A lone tryptophan, flanked along its helix by aspartates, is the most distinctive residue of this site on a NimA-like FMN-containing flavoprotein from Promicromonosporaceae.

Target sequence: MTQWTSSDTITPLQDDEIWDLLSMIPIGRLATAAAGEPDIFPVNFAVANREIYIKTTPGSKLVEAAVNPKVAFEVDQWGPDFADSVVIKGTVRILDTDAEMAVAEATGLATYTTTEKTEWLRITPTEVSGRRFARAERGE

Starting 83-residue minibinder: SPSEEDIVKLIKTLKKEYPDFRVSFYISDDSDKIRFVLPNGSKLEITEDDLEILIEYVEDGDAEKAVEYLGDNFPDFRELYLN

Co-folded model of the target and the binder:
Amino acid sequence: MTQWTSSDTITPLQDDEIWDLLSMIPIGRLATAAAGEPDIFPVNFAVANREIYIKTTPGSKLVEAAVNPKVAFEVDQWGPDFADSVVIKGTVRILDTDAEMAVAEATGLATYTTTEKTEWLRITPTEVSGRRFARAERGE
Amino acid sequence: SPSEEDIVKLIKTLKKEYPDFRVSFYISDDSDKIRFVLPNGSKLEITEDDLEILIEYVEDGDAEKAVEYLGDNFPDFRELYLN
């Protein structure tokens, strides 16, 4: 009887793998710290040119929290035999020029209503990291 | 060298043909290529020559020719949008 040993692994994701993953996942978590108050906001997001775009509404709690530009952003995904986690530290900007908004609009991030005003946030990364947790395969 | 403005023009034109068109893009410093990542995870490696042709169609108002060019030159685009 042959017994295989297998081990769970934790490996870093390459930079291209991170951005590919971010391009496929529609929902992430934005962490803010306005006035030292931690908050986490689930957000729909899109990626363009290695920056992250979030559509929200003017005057939202998210927009108010974004006055402190230091943020963290996280996504994960799960498969049968693995889990990925990406954490991005960066700075958030509330977009206010036509050129910036044109790039944001080009991402194609959907809205559920055409009557609501839109506010765009952009995260410029300062540190990008990703990890893959791979489950051990079953032995015979 | 590819510009963000040209990429935005191309994407806007594609959205006229496919209102739900969505893409992540970035400009590669190493190869002067633009990578489009489609919603199914497929990647299009758009060269400067490809972009020049596409932008000419976009500026002429030929959205259908831009779409045809993408379908003819990028099988993953054809699979997702033209089948």

All structures were computed and all outcomes were predicted from their interfaces; nothing was measured. Each design was compared with the parent sequence, the best one up to that point. The starting binder could not be placed on the target with confidence.

## Design 1: E4D

E4D shortened an acidic side chain in the binder's first helix, where Glu4 had no assignable contacts. Computed against the parent sequence, the change was negative for binding. The placement remained uncertain, so no contact could explain the result.

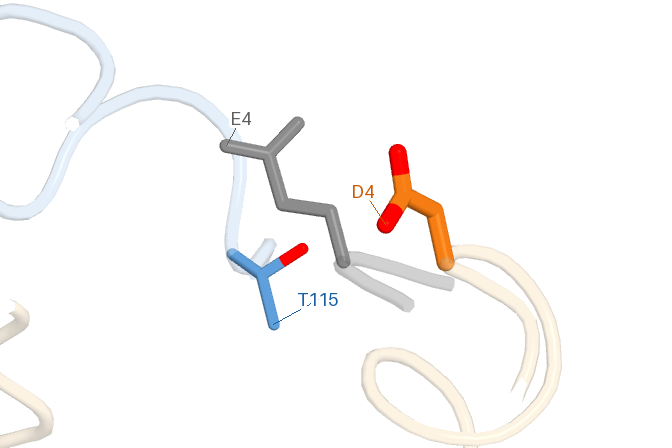
E4D near target Thr115, with the old binder overlaid on the new pose; close-ups show the old side chain in gray, the new in orange and target residues in blue. In every panel, a dashed line is a polar contact in that particular model; the text counts only contacts that most of the models share.

## Design 2: P19K

P19K replaced a rigid loop proline, also without known partners, with a flexible, charged lysine. With it installed, the design was predicted to be an inferior binder. Again no reliable complex emerged to suggest why, and the starting sequence was kept.

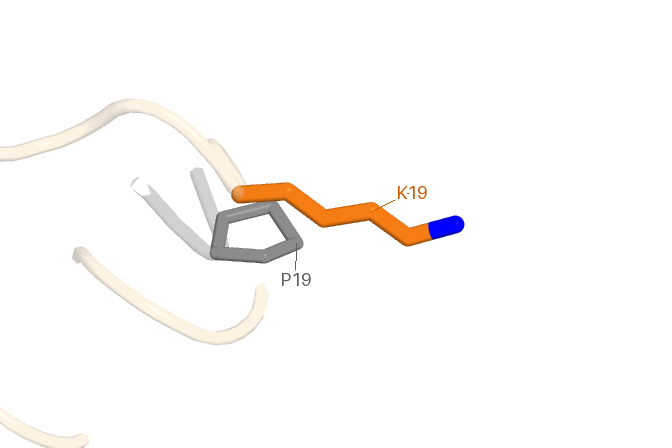
P19K, with no target residue near enough to draw.

## Design 3: K12L

K12L put a hydrophobic side chain in the first helix, in place of a lysine whose contacts were likewise undefined. By the model's reckoning, this variant bound more strongly than the parent sequence. The binder now took a definite position, with Leu12 against target Glu105 and Ala106. Leucine probably suited the exposed alanine methyl and the aliphatic stem of the glutamate. K12L was carried forward.

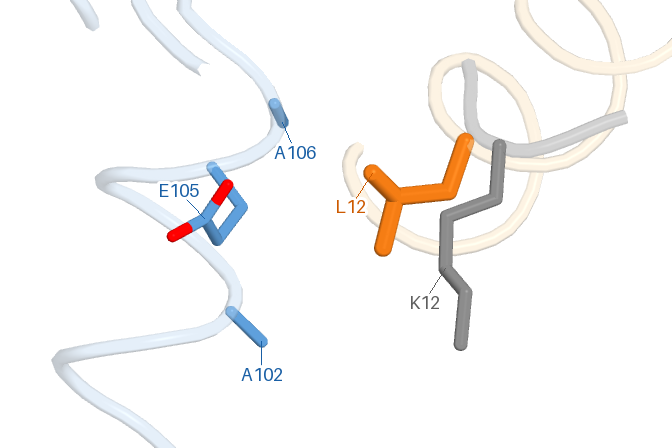
K12L with target Ala102, Glu105 and Ala106.

## Design 4: F25V

F25V shrank a residue in the binder's first strand. Phe25 had rested against target Ala48 and Asn49 and shared a backbone hydrogen bond with the latter. If this change were made, binding would probably be severely compromised. The complex was no longer well defined. Although valine favors strands, it likely covered too little surface to support the backbone pairing.

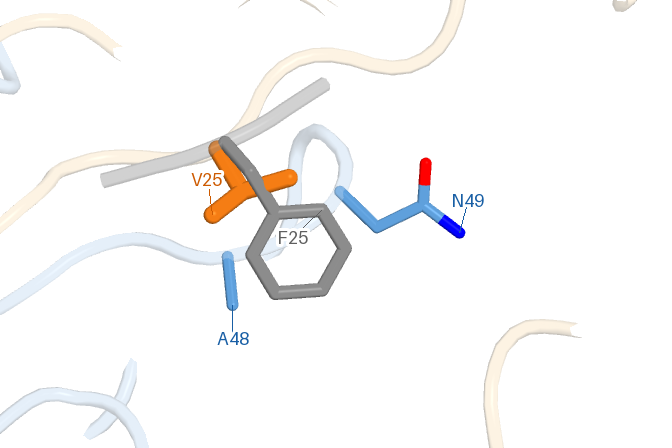
F25V overlaid on the earlier pose, with target Ala48 and Asn49.

## Design 5: P19V/S24M

P19V/S24M altered a loop and the first strand together. Binder Pro19 had only grazed target Tyr112, while binder Ser24 lay against target Ser23. The pair badly hurt predicted binding, and the model lost a dependable placement. Methionine may have been too long for the space beside the target's helix, but neither change was tested alone.

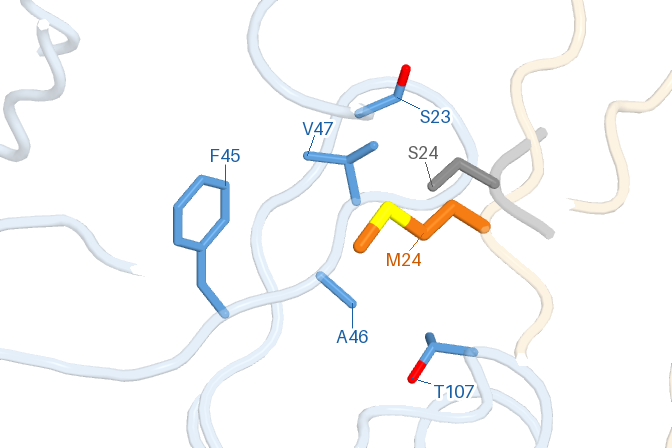
The S24M change with target Ser23, Phe45, Ala46, Val47 and Thr107.

## Design 6: S24R/K43V

S24R/K43V enlarged the same serine and removed a charge from the binder's third strand, where Lys43 had formed a salt bridge with target Asp20. The double mutation sharply reduced modelled affinity and left the docking unresolved. Crowding by arginine, loss of the salt bridge, or both could have been responsible.

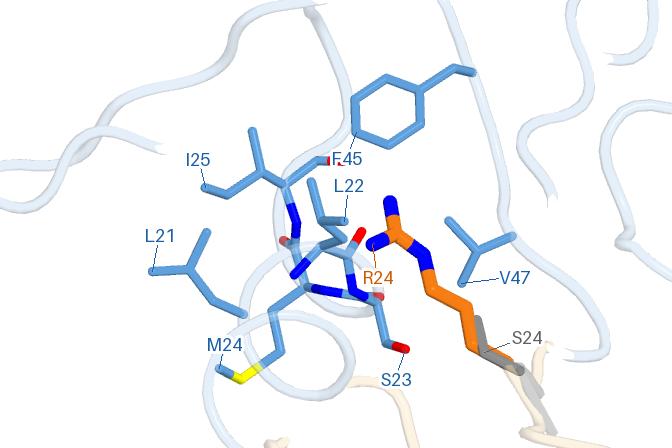
S24R overlaid on the earlier pose, among target residues including Ser23, Met24, Phe45 and Val47.

## Design 7: R22P

R22P changed the loop leading into the first strand, where binder Arg22 had brushed target Phe45, Ala46, Thr107 and Leu109. Against the parent sequence, the computed outcome was strongly negative for binding. No trustworthy arrangement remained. Such light contacts hardly accounted for the loss; proline, which restricts the backbone and lacks an amide hydrogen, may have distorted the approach to the strand.

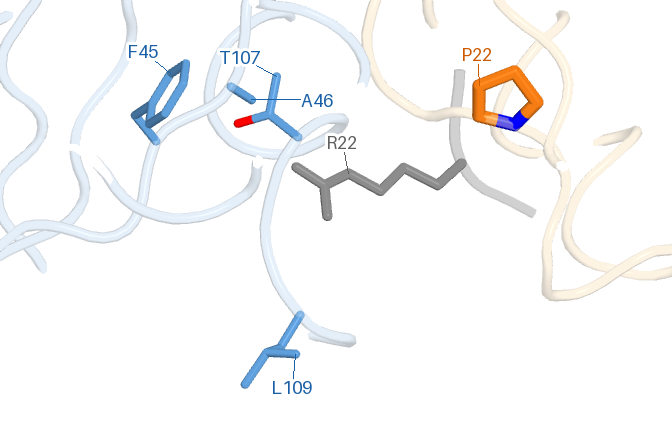
R22P with target Phe45, Ala46, Thr107 and Leu109.

## Design 8: F25W

F25W put a larger ring system where binder Phe25 met target Ala48 and Asn49. With tryptophan installed, the design was predicted to be a far superior binder, and it became the parent sequence.

Trp25 kept those contacts and added a backbone hydrogen bond with target Val47. Nearby, binder Ser24 bonded to the Val47 backbone, and binder Val23 paired its backbone with that of target Thr107. The first helix adjusted too: Lys15 reached target Ala106, while Val8 left it and Leu12 left target Glu105. Taken with the valine result, this suggested that a broad aromatic face helped seat the binder's strand along the target's.

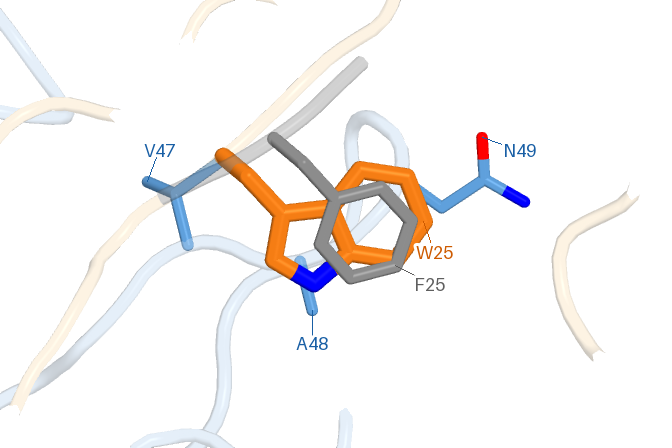
F25W with target Val47, Ala48 and Asn49.

## Design 9: E56D

E56D shortened a glutamate in the binder's second helix that had no persistent contact with the target. By the model's reckoning, the variant bound about as well as the parent sequence. Asp56 also stayed clear of the interface and preserved the charge, which probably explained the indifference. It was not retained.

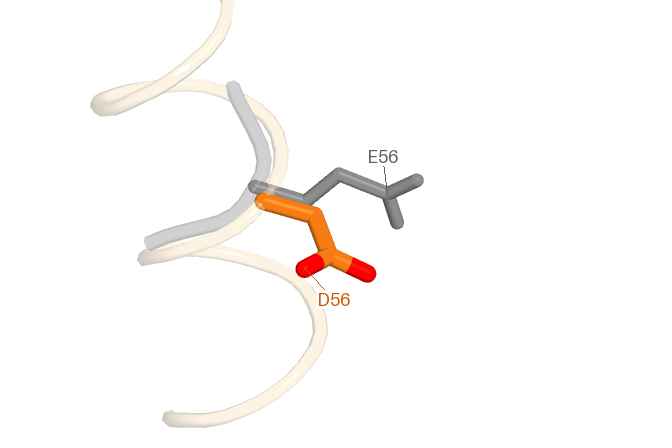
E56D, with no target residue within drawing range.

## Design 10: D30E/I34L

D30E/I34L made two conservative changes. Binder Asp30, in a loop, sat close to the like-charged target Asp16, and Ile34 in the second strand had no regular partner on the target. If both were made, binding would probably be untouched. Glu30 still faced Asp16 and Leu34 remained out of contact, so any repulsion presumably persisted. The parent sequence stood.

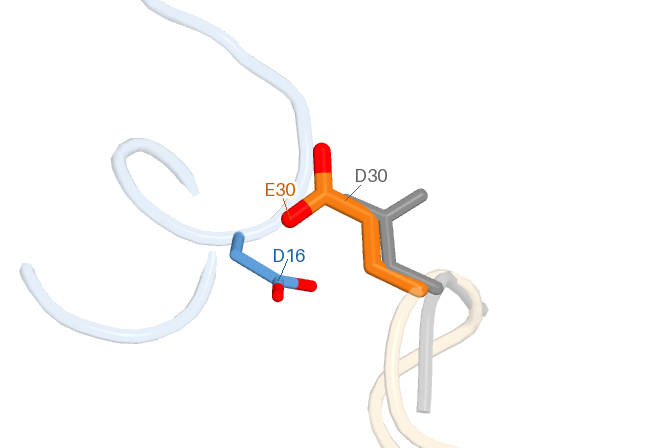
The D30E change beside target Asp16.

## Design 11: D29N/D32G

D29N/D32G removed two negative charges from the binder. Asp29, in the loop after the first strand, had formed a salt bridge with target Arg50 but also lay near target Asp15. Asp32, in the second strand, had no lasting target contact. Together the changes helped predicted binding, and both were carried forward.

Asn29 gave up the salt bridge and hydrogen-bonded to Asp15, while Gly32 made no steady contact. Less negative charge near an acidic stretch of the target was a plausible reason for the gain, although the credit could not be divided between the two changes.

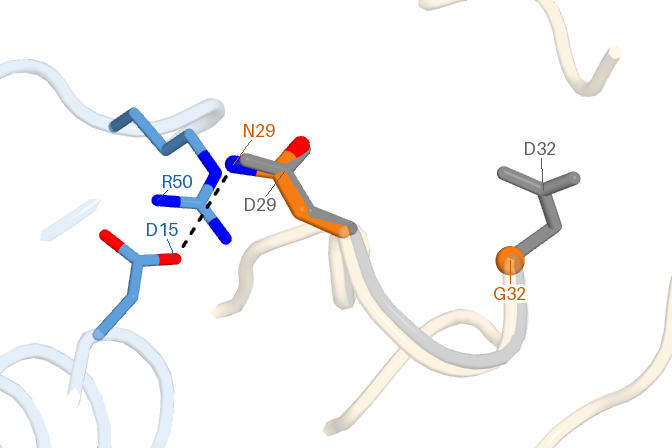
D29N/D32G with target Asp15 and Arg50.

## Design 12: E4L

E4L returned to the first helix, where binder Glu4 now hydrogen-bonded to target Asn49 and lay against both it and Val103. The mutation left expected affinity essentially unchanged and was not kept. Leu4 held on to Val103 but lost Asn49. Hydrophobic contact may have offset the missing hydrogen bond. The shorter aspartate tried earlier might have served neither role, though that comparison lacked a reliable structure.

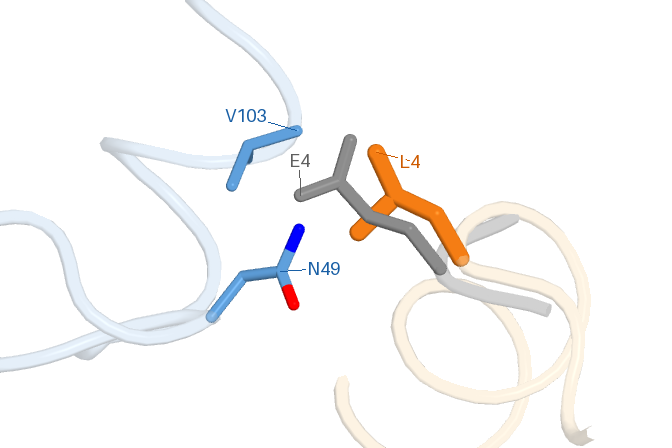
E4L with target Asn49 and Val103.

## Design 13: T47S

T47S removed a methyl group from binder Thr47, a loop residue with no sustained target contact. Computed against the parent sequence, it was flat for binding. Ser47 likewise stayed off the target. A hydrogen bond appeared between the backbone of binder Asn29 and target Asp16, but brought no evident benefit, and the threonine was kept.

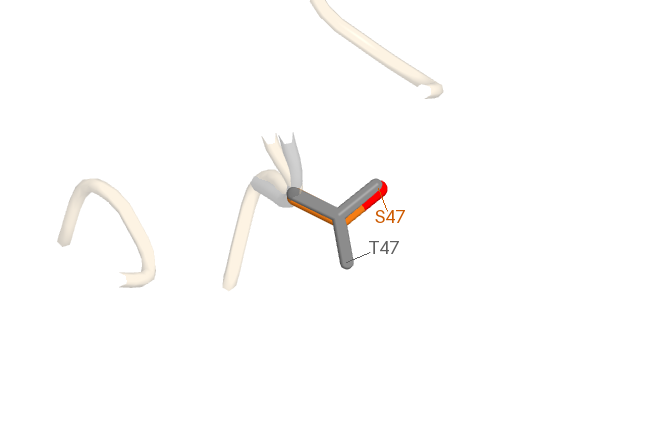
T47S, with no target residue close enough to show.

## Design 14: N29Q

N29Q lengthened the binder amide that hydrogen-bonded to target Asp15. With glutamine installed, the design was predicted to be an equivalent binder. Gln29 lost that bond and leaned against target Arg50 instead. Since either amide served, being uncharged here probably mattered more than the particular hydrogen bond. Asn29 stayed in the parent sequence.

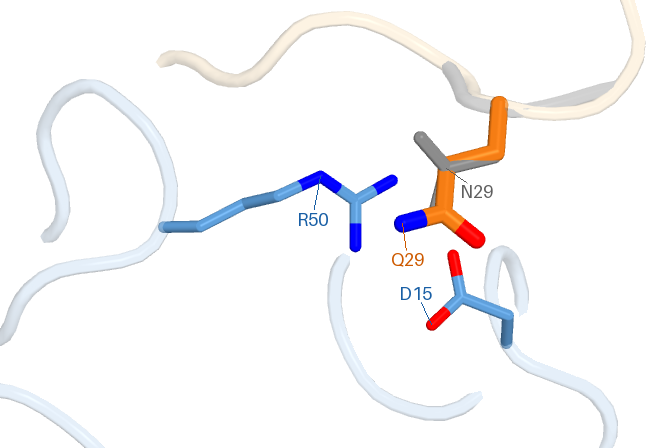
N29Q with target Asp15 and Arg50.

## Design 15: S24L

S24L changed binder Ser24 on its own. The serine had nestled against target Ser23 and Val47 and hydrogen-bonded to the Val47 backbone. By the model's reckoning, the variant was a far weaker binder than the parent sequence.

The binder shifted, leaving Leu24 in only glancing contact with target Val63 and Glu64. Binder Lys15, Arg22 and Val23 lost their respective contacts with target Ala106, Gly108 and Thr107. Leucine lacked the hydroxyl and was probably too bulky, an interpretation that also fit the earlier designs with methionine and arginine here. The change was discarded.

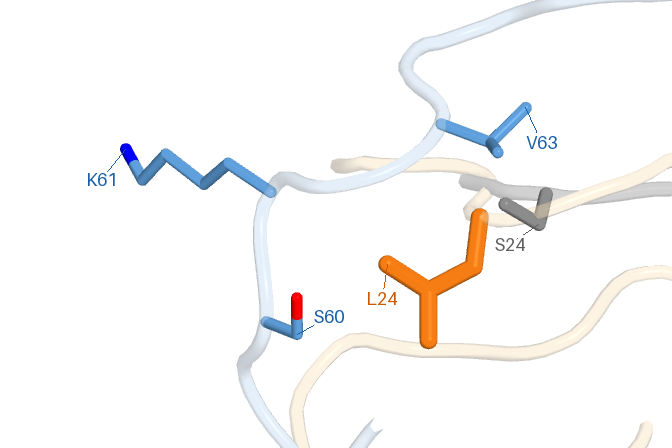
S24L with the old binder overlaid on the new pose, near target Ser60, Lys61 and Val63.

## Design 16: I27D

I27D introduced a charge into the first strand, where the backbone of binder Ile27 had hydrogen-bonded to target Arg50. If it were made, binding would probably be greatly compromised. The model could no longer settle on a placement. Aspartate is a poor strand former and may have disturbed the backbone geometry, while also adding negative charge near the target's acidic helix.

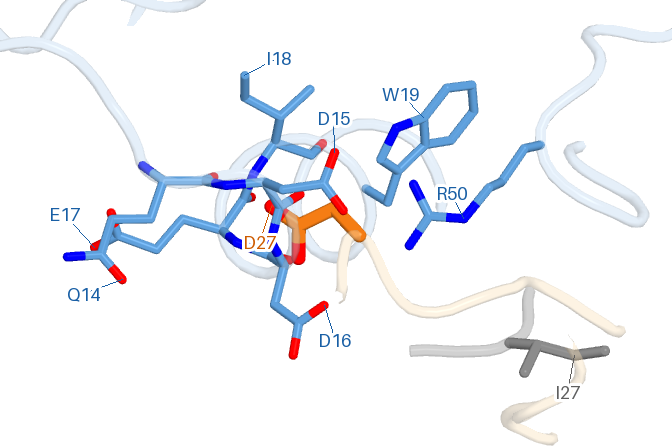
I27D overlaid on the earlier pose, with target residues including Asp15, Asp16, Trp19 and Arg50.

## What the predictions favored

The best design overall was design 11, carrying K12L/F25W/D29N/D32G. Its interface was modelled with confidence, and its predicted binding was far better than that of the starting sequence.

Final sequence: SPSEEDIVKLILTLKKEYPDFRVSWYISNDSGKIRFVLPNGSKLEITEDDLEILIEYVEDGDAEKAVEYLGDNFPDFRELYLN

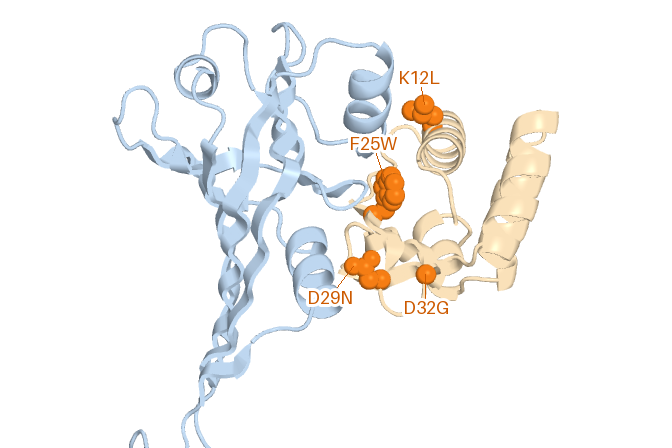
The final complex, with the target in pale blue, the binder in pale orange and side chains that differ from the start as orange spheres.

The predictions favored an interface built around the binder's first strand, its backbone paired with target Val47 and Asn49. Position 25 needed a large aromatic side chain over target Ala48 and Asn49, with tryptophan preferred, and position 24 did best with a small serine able to bond to the target's backbone. Alongside, the binder's first helix covered a mostly nonpolar patch, with Val8 on target Ala102 and Val103, and Ile11, Leu12 and Lys15 on target Ala106. Leucine was preferred to lysine at position 12, while position 4 accepted glutamate or leucine.

The target's acidic helix was met by polar and basic groups. Binder Tyr26 lay against target Trp19 and hydrogen-bonded to Asp20 and the Asp16 backbone. Binder Arg35 formed salt bridges with both aspartates, and Lys43 with Asp20, although none of these three binder residues was tested alone. A neutral amide at position 29, in a design that also carried Gly32, suited the region near target Asp15.

The changes to avoid, according to the predictions, were proline at binder position 22, bulk at 24, a small side chain such as valine at 25, and aspartate at 27.